# Minibinder variants against the At1g65750 RNase H domain

The target was the RNase H type-1 domain of putative ribonuclease H protein At1g65750 from Arabidopsis thaliana.

Target sequence: CVGWVKVNTDGASRGNPGLASAGGVLRDCTGAWCGGFSLNIGRCSAPQAELWGVYYGLYFAWEKKVPRVELEVDSEVIVGFLKTGISDSHPLSFLVRLCHGFLQKDWLVRIVHVYREANRLADGLANYAFS

Starting binder sequence: MSFFERTMKAFFRGSEKELARIIANLAREVIREFEELTEKYPDIPHIVYITVDAKPDGYLITIILASLTLVNEEEREILEELARKLRRILEKHQ

In silico complex, binder last:
């Protein structure tokens, strides 16, 4: 638990494609909020929004110099892509490769599928962290 | 033609509760401006990225506005105007 930070990310689109957003919350091992982010993307698909959320969540954790990250994602499919990779011809391959670039850095990242967290960061960035 | 990016930062000293209120209001204003520009100029793909980083003496709020494509001079000026609006929103809450 010491040195671990949980990063919960989520992304959504109001269509396929549609107006999209993503966000995340970072909490330390005691459950205390230590940061958060919000991302407005314009138009993209929901899986693209989810991957952008993962990418910028990992980016934020790396910039904070967090040595151990538990990345918690509310999409079994996205977790699968992150753990096993994706075909170079797949439309999401670029984003998955960007995420893999962070995953391969000198830190420990655990990727965990979680069932829905009420992480409405498109509605308010840090509100969930303070409640 | 080049990519566009502007970074804006503000440091907030206060309680977590005061911060939560400020972030909620700031995020709503930013979302409104983002959506207005996206609707008016759907051919200029861009993102707005807001982070809040907890520091020992307060909170560092960062807003990044970036284009997703290379932009010409006219498109750059459109994004510059949004950046100015976002900077004013951020400064309003300091």
């Amino acid at each position: 638990c010491v040195g671990w930070v949980k990063v919960n990310t989520d992304g959504a689109s109001r269509g396929n494609p549609g107006l999209a957003s993503a966000g995340g919350v970072l909490r330390d091992c005691t459950g205390a909020w230590c940061g958060g982010f919000s991302l407005n993307i314009g138009r993209c698909s929901a899986p693209q929004a989810e991957l952008w959320g993962v990418y910028y969540g990992l980016y934020f954790a790396w910039e904070k110099k967090v040595p151990r990250v538990e990345l918690e994602v509310d999409s079994e499919v996205i977790v699968g892509f992150l753990k096993t990779g994706i075909s170079d011809s797949h439309p999401l391959s670029f984003l998955v490769r960007l995420c893999h670039g962070f995953l391969q850095k000198d830190w420990l990242v655990r990727i965990v599928h979680v069932y829905r967290e009420a992480n409405r960061l498109a509605d308010g960035l840090a509100n969930y962290a303070f409640s | 033609m080049s990519f566009f990016e502007r970074t804006m930062k503000a440091f907030f000293r206060g309680s977590e509760k005061e911060l939560a209120r400020i972030i909620a209001n700031l995020a709503r204003e930013v979302i409104r401006e983002f959506e207005e520009l996206t609707e008016k100029y759907p051919d200029i793909p861009h993102i707005v990225y807001i982070t809040v980083d907890a520091k020992p003496d307060g909170y560092l709020i960062t807003i990044i506005l970036a284009s997703l494509t290379l932009v010409n001079e006219e498109e750059r000026e459109i994004l510059e105007e949004l950046a100015r609006k976002l900077r004013r929103i951020l400064e309003k809450h300091q």

All structures and changes in binding were computational predictions, and none was confirmed by measurement.

## 1. Asp53 to Met

Binder Asp53, on the second strand, lay against target Phe60 and formed a salt bridge with target Lys64. Following Asp53 to Met, the complex showed greatly impaired predicted binding. No reliable placement emerged for the binder, possibly because neutral methionine could not replace the charge pairing. The start remained the parent sequence.

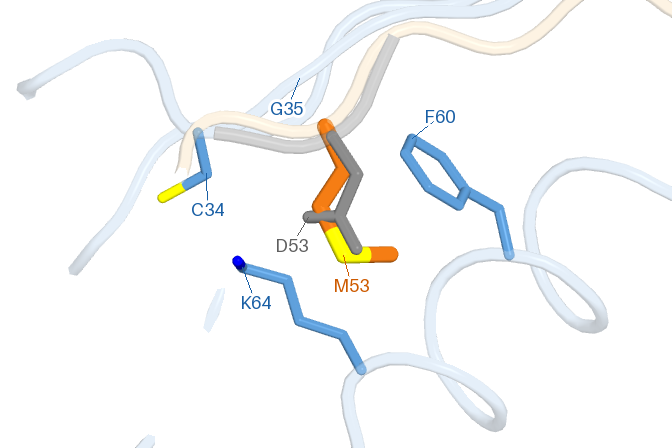
Asp53 to Met, with the old side chain gray, the new one orange, and target residues including Phe60 and Lys64 blue. In every panel, a dashed line is a polar contact in that particular model; the description keeps to bonds found in a majority of the models.

## 2. Tyr49 to Gln, Val52 to Ile, Asp53 to Glu

Binder Tyr49 contacted target Phe37, Leu39, Tyr56 and Tyr59, Val52 met target Trp33 and Gly36, and Asp53 paired with target Lys64. Checked these strand edits in silico; they looked like a major downgrade. The modelled complex was too uncertain to interpret, and no single edit could be blamed.

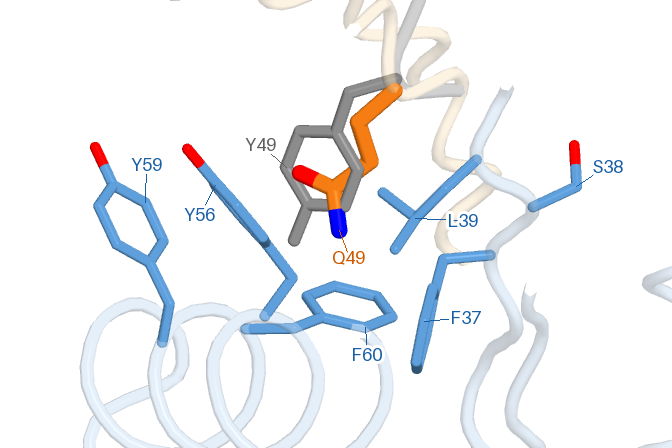
Tyr49 to Gln beside target Phe37, Leu39, Tyr56 and Tyr59.

## 3. Leu19 to Ile, Ala20 to Ile, His46 to Ser

On the binder's first helix, Leu19 touched target Trp33 and Ala20 had no consistent partner. Strand residue His46 grazed target Asn40, Ile41 and Gly42. Together the edits were a large predicted loss for binding. The binder could not be placed reliably, and the sparse original contacts did not explain why.

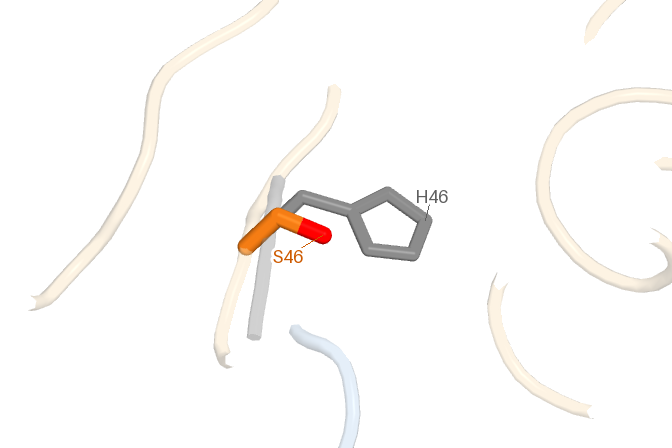
His46 to Ser, with no target residue near enough to draw.

## 4. Ile50 to Met

Binder Ile50, on the second strand, shared a backbone hydrogen bond with target Ser38. With Ile50 to Met engineered in, the target was predicted to find the binder a tighter partner. Met50 kept the same bond, so the contacts left the gain unexplained, although a flexible, unbranched side chain may have fitted better near target Leu125. This design became the parent sequence.

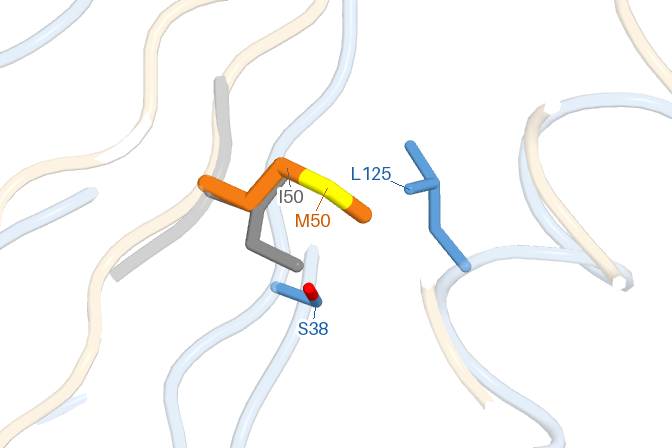
Ile50 to Met beside target Ser38 and Leu125.

## 5. Ala54 to Lys

Further along the strand, binder Ala54 touched target Trp33 and Cys34, pairing with the latter's backbone. The binder with Ala54 to Lys was a predicted hit comparable to the parent sequence. Lys54 preserved those contacts, suggesting that the backbone mattered more than the side chain. The edit was not kept.

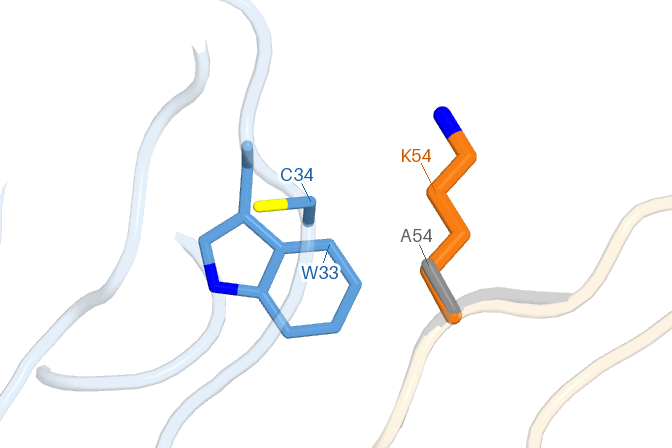
Ala54 to Lys beside target Trp33 and Cys34.

## 6. Ile31 to Ser, His46 to Tyr, Ile47 to Asn

Binder Ile31, on the first helix, rested against target Tyr128. His46 skimmed target Asn40 and Ile41, while Ile47 contacted target Leu39 and Tyr56. As long as all three edits were included, the binder was expected to track the parent sequence closely. Ser31 and Asn47 hydrogen-bonded to target Asn40 and Tyr56 respectively, perhaps offsetting lost hydrophobic contact. None was carried forward.

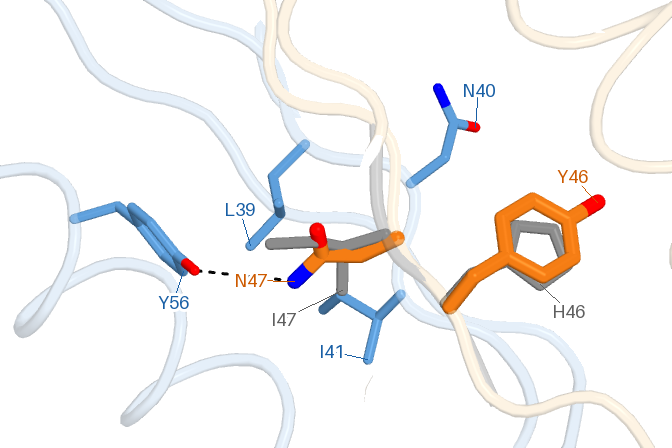
Ile47 to Asn and His46 to Tyr beside target Leu39, Asn40, Ile41 and Tyr56.

## 7. Tyr49 to Arg

Binder Tyr49 sat among target Phe37, Leu39, Tyr56 and Tyr59, hydrogen-bonding to the Tyr56 backbone. Following Tyr49 to Arg, the complex showed severely impaired computed binding. Arg49 reached only target Leu39 and Tyr56, and binder Ile47 lost its hold on both. This largely aromatic patch probably accommodated the charge poorly.

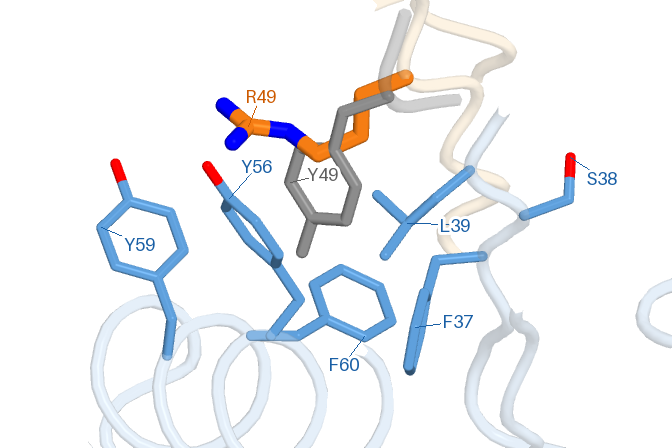
Tyr49 to Arg beside target Phe37, Leu39, Tyr56 and Tyr59.

## 8. Ala24 to Met

Binder Ala24, on the first helix, only brushed target Tyr128. Checked Ala24 to Met in silico; it looked like a downgrade. Met24 made marginal contact with target Ala129 and Phe130, while binder Ile23 moved from target Leu125 to Phe130. The extra bulk may have nudged the helix out of place.

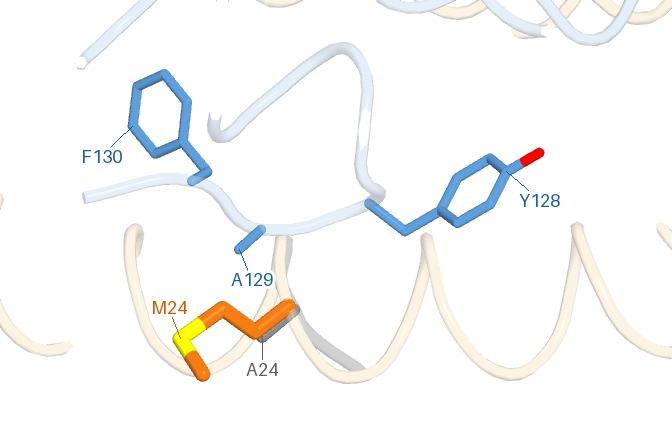
Ala24 to Met beside target Tyr128, Ala129 and Phe130.

## 9. Thr38 to Asp

Binder Thr38, late in the first helix, lightly touched target Leu19. Thr38 to Asp was probably a loss for predicted binding. Asp38 contacted target Leu19 and formed a salt bridge with target Arg43, but earlier helix residues lost contacts with target Trp33, Leu125 and Tyr128. The new charge pair may not have repaid that rearrangement.

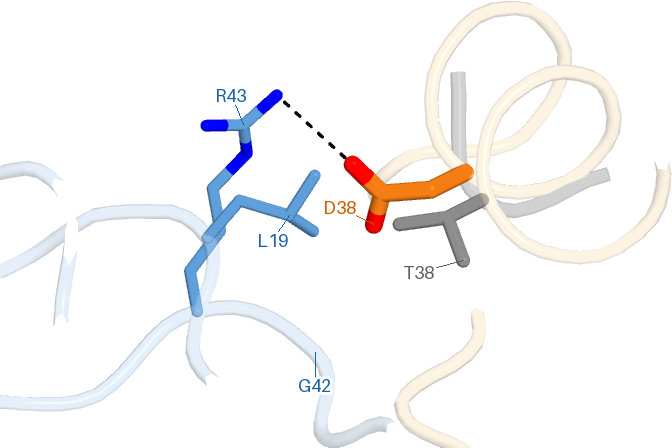
Thr38 to Asp beside target Leu19, Gly42 and Arg43.

## 10. Ala20 to Glu, Ile31 to Leu, Tyr49 to Val

Binder Ala20 grazed target Leu121, Ile31 met target Tyr128, and Tyr49 filled the aromatic patch. With these edits engineered in, the target was predicted to find an essentially unchanged partner. Val49 retained target Leu39 and Tyr56, Leu31 made only faint contacts, and Glu20 formed a salt bridge with target Arg120. Nonpolar valine may have been tolerable, or the bridge may have compensated. The parent sequence stayed.

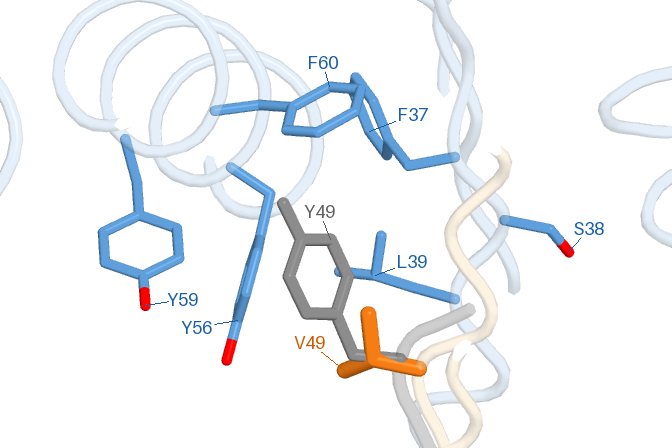
Tyr49 to Val beside target Phe37, Leu39, Tyr56 and Tyr59.

## 11. Ala27 to Glu, Val30 to Tyr, Ala54 to Gly

On the binder helix, Ala27 touched target Tyr128 and Val30 brushed target Asn40. Ala54 met target Trp33 and Cys34. The edited binder was a computed hit comparable to the parent sequence, which stayed. Glu27 and Tyr30 both hydrogen-bonded to target Ser38, while Gly54 kept only its backbone bond. Polar gains may have balanced lost packing.

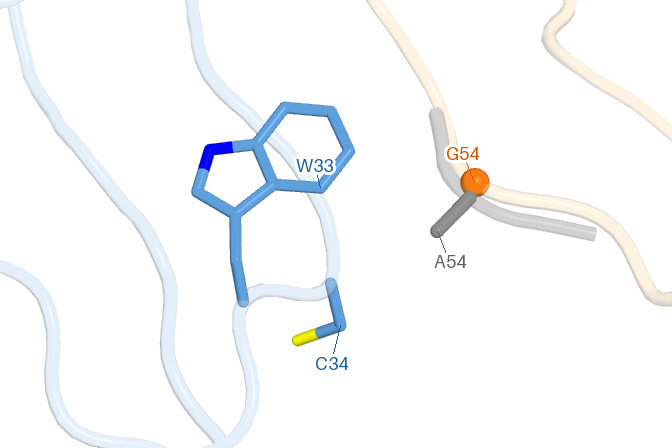
Ala54 to Gly beside target Trp33 and Cys34.

## 12. Ile31 to Arg, Phe34 to Ala, Ala66 to Arg

Binder Ile31 contacted target Tyr128, and its helix neighbour Phe34 covered target Asn40, Ile41 and Gly42. Ala66, on the third strand, had no regular partner. As long as all three edits were included, the binder was expected to outbind the parent sequence by a wide margin.

Arg31 hydrogen-bonded to the backbones of target Tyr128 and Ser131, despite lying near the like charge of target Arg14. Ala34 still touched target Asn40, and Arg66 hydrogen-bonded to target Tyr56 and Tyr59. New bonds and a less crowded helix face may both have helped, but this design did not separate them. It became the parent sequence.

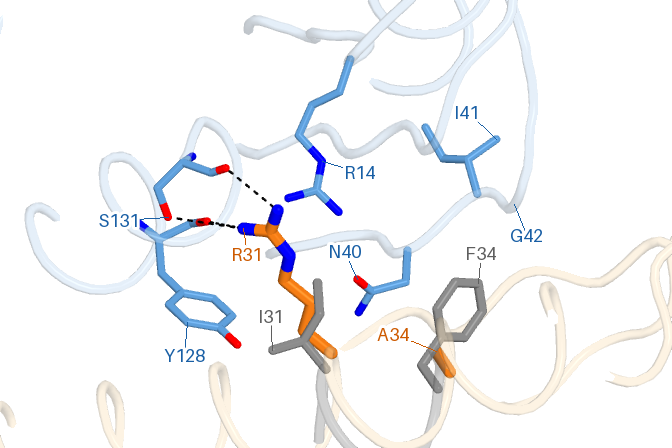
Ile31 to Arg and Phe34 to Ala beside target Arg14, Asn40, Tyr128 and Ser131.

## 13. Val30 to Thr, Ala54 to Met, Arg66 to Leu

Binder Val30 skimmed target Asn40, Ala54 met target Trp33 and Cys34, and Arg66 bonded to target Tyr56 and Tyr59. Following the edits, the complex showed about the same predicted binding. Thr30 and Met54 reproduced the earlier contacts, while Leu66 merely grazed target Tyr56, suggesting that the Arg66 bonds were dispensable. The edits were not kept.

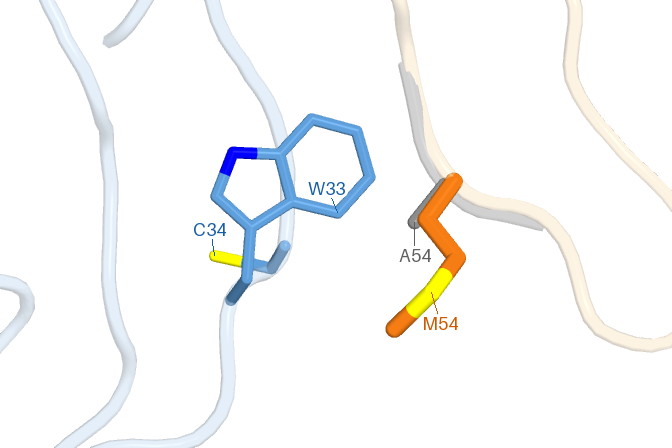
Ala54 to Met beside target Trp33 and Cys34.

## 14. Ala54 to Lys

In the current parent sequence, Ala54 still lay against target Trp33 and Cys34. Checked Ala54 to Lys in silico; it looked like a wash. Lys54 again preserved both contacts and the backbone bond, so its added charge apparently contributed little. Alanine stayed.

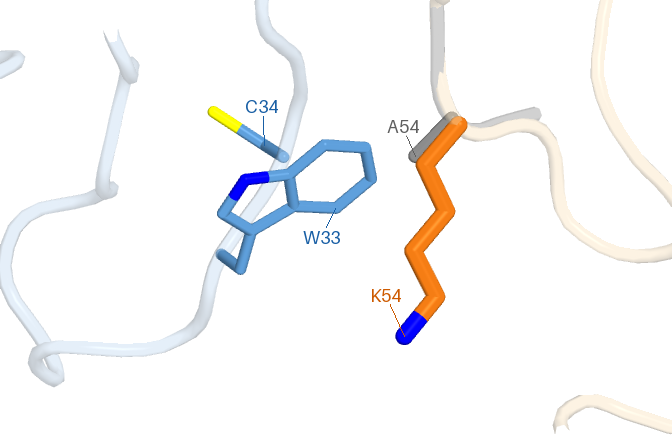
Ala54 to Lys with target Trp33 and Cys34.

## 15. Arg66 to Val

Binder Arg66 hydrogen-bonded to target Tyr56 and Tyr59 and leaned on the latter. Arg66 to Val was binding-neutral in the prediction. Val66 scarcely reached target Tyr56, suggesting that the gain in design 12 came mainly from Arg31, Ala34 or both. The parent sequence kept Arg66.

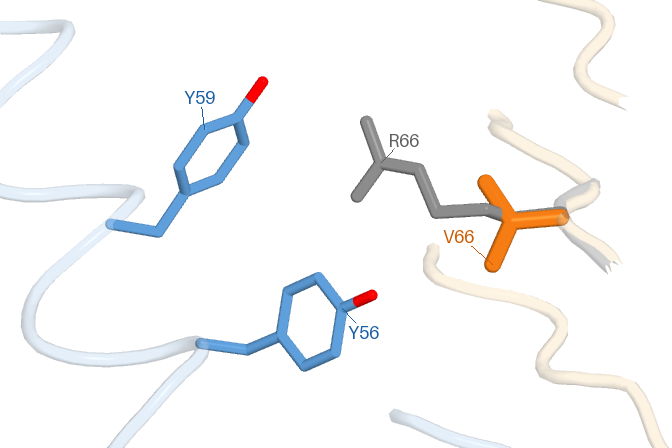
Arg66 to Val beside target Tyr56 and Tyr59.

## 16. Thr38 to Glu, Glu39 to Trp, Val48 to Gln

Binder Thr38 contacted target Leu19 and Gly42, Glu39 brushed target Leu19 and Arg43, and Val48 paired with the backbone of target Asn40. With these edits engineered in, the target was predicted to find a looser partner. Glu38 touched target Arg43, Trp39 found no stable contact, and Gln48 added a hydrogen bond to target Asn40. Losing Thr38's fit or valine's preference for strands may have outweighed that bond.

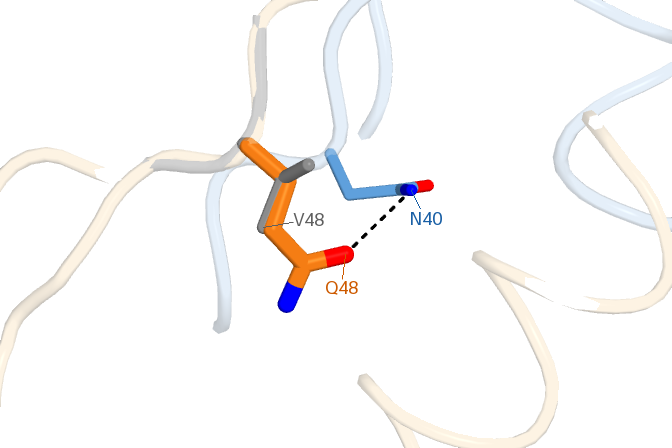
Val48 to Gln beside target Asn40.

## 17. Met50 to Ser

Binder Met50 paired with the backbone of target Ser38. The binder with Met50 to Ser was a weaker predicted hit than the parent sequence. It docked differently, with Ser50 bonding to the backbone of target Gly36 and contacting target Trp33 and Tyr128. A larger hydrophobic side chain may have been needed to keep the strands in register.

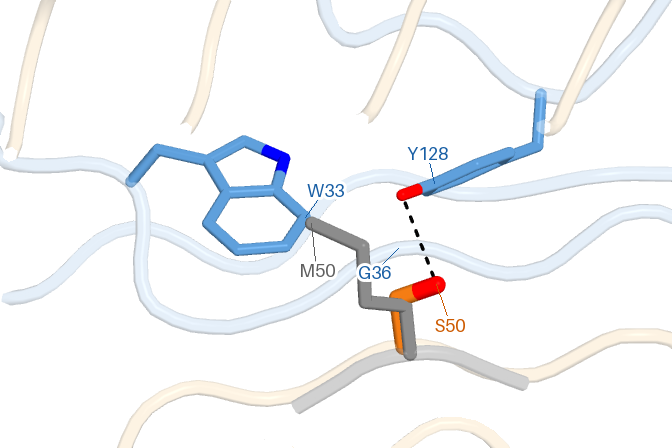
Met50 to Ser beside target Trp33, Gly36 and Tyr128, with the old binder overlaid on the new placement.

## 18. Thr51 to Gly

Binder Thr51, midway along the second strand, rested on target Phe37 and Phe60. As long as Thr51 to Gly was included, the binder was expected to outbind the parent sequence slightly. Gly51 hardly touched those rings, but binder Ile64 reached target Tyr59, and binder Arg31 no longer sat close to target Arg14. Removing the side chain may have let the surfaces settle together. The edit was carried forward.

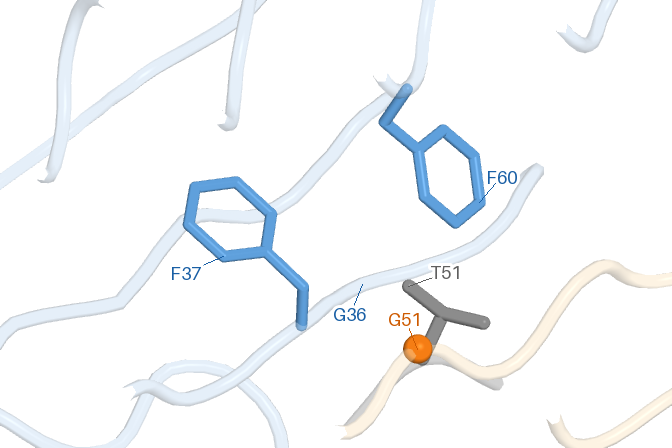
Thr51 to Gly beside target Gly36, Phe37 and Phe60.

## 19. Ala54 to Lys

Binder Ala54 contacted target Trp33 and Cys34, and its backbone now also bonded to target Lys64. Following Ala54 to Lys, the complex showed essentially unchanged modelled binding. Lys54 retained all these interactions, probably because they depended little on side-chain length. The edit was not kept.

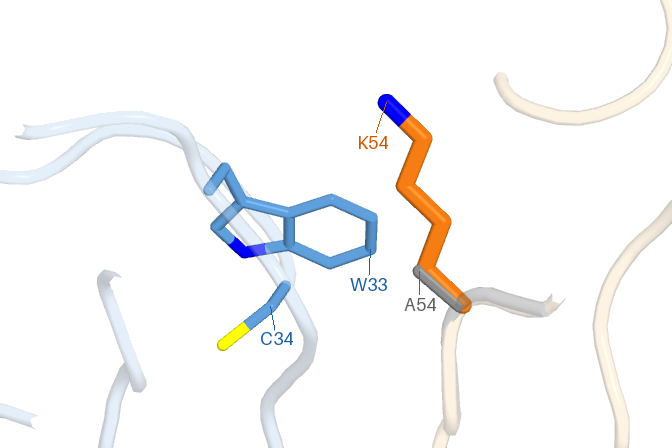
Ala54 to Lys next to target Trp33 and Cys34.

## Best design and what the predictions favored

Design 18 was best overall, with far better predicted binding than the start. It carried Ile31 to Arg, Phe34 to Ala, Ile50 to Met, Thr51 to Gly and Ala66 to Arg.

Final binder sequence: MSFFERTMKAFFRGSEKELARIIANLAREVRREAEELTEKYPDIPHIVYMGVDAKPDGYLITIILRSLTLVNEEEREILEELARKLRRILEKHQ

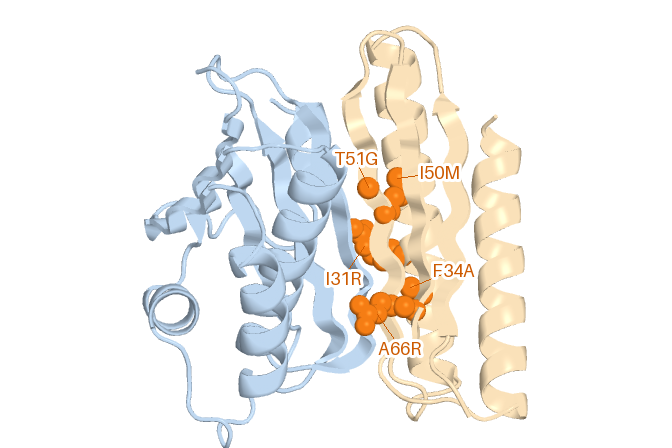
The final complex, with the target pale blue, the binder pale orange and side chains differing from the start as orange spheres.

The modelled interface rested on strand pairing between binder positions 48, 50, 52 and 54 and target Asn40, Ser38, Gly36 and Cys34. Along the binder strand, the predictions favored a tyrosine at 49 against the aromatic patch, methionine at 50 near target Leu125, and aspartate at 53 opposite target Lys64, with a slight preference for glycine at 51. Valine at 49 was tolerated, but was tried only alongside other edits. On the helix, they favored a long, hydrogen-bonding arginine at 31 together with a small alanine at 34. Binder positions 54 and 66 accepted varied side chains.

The predictions argued against arginine at binder position 49, serine at 50, methionine at 24 or 53, and probably aspartate at 38. An added hydrogen bond or salt bridge did not reliably improve predicted binding when the surrounding packing shifted.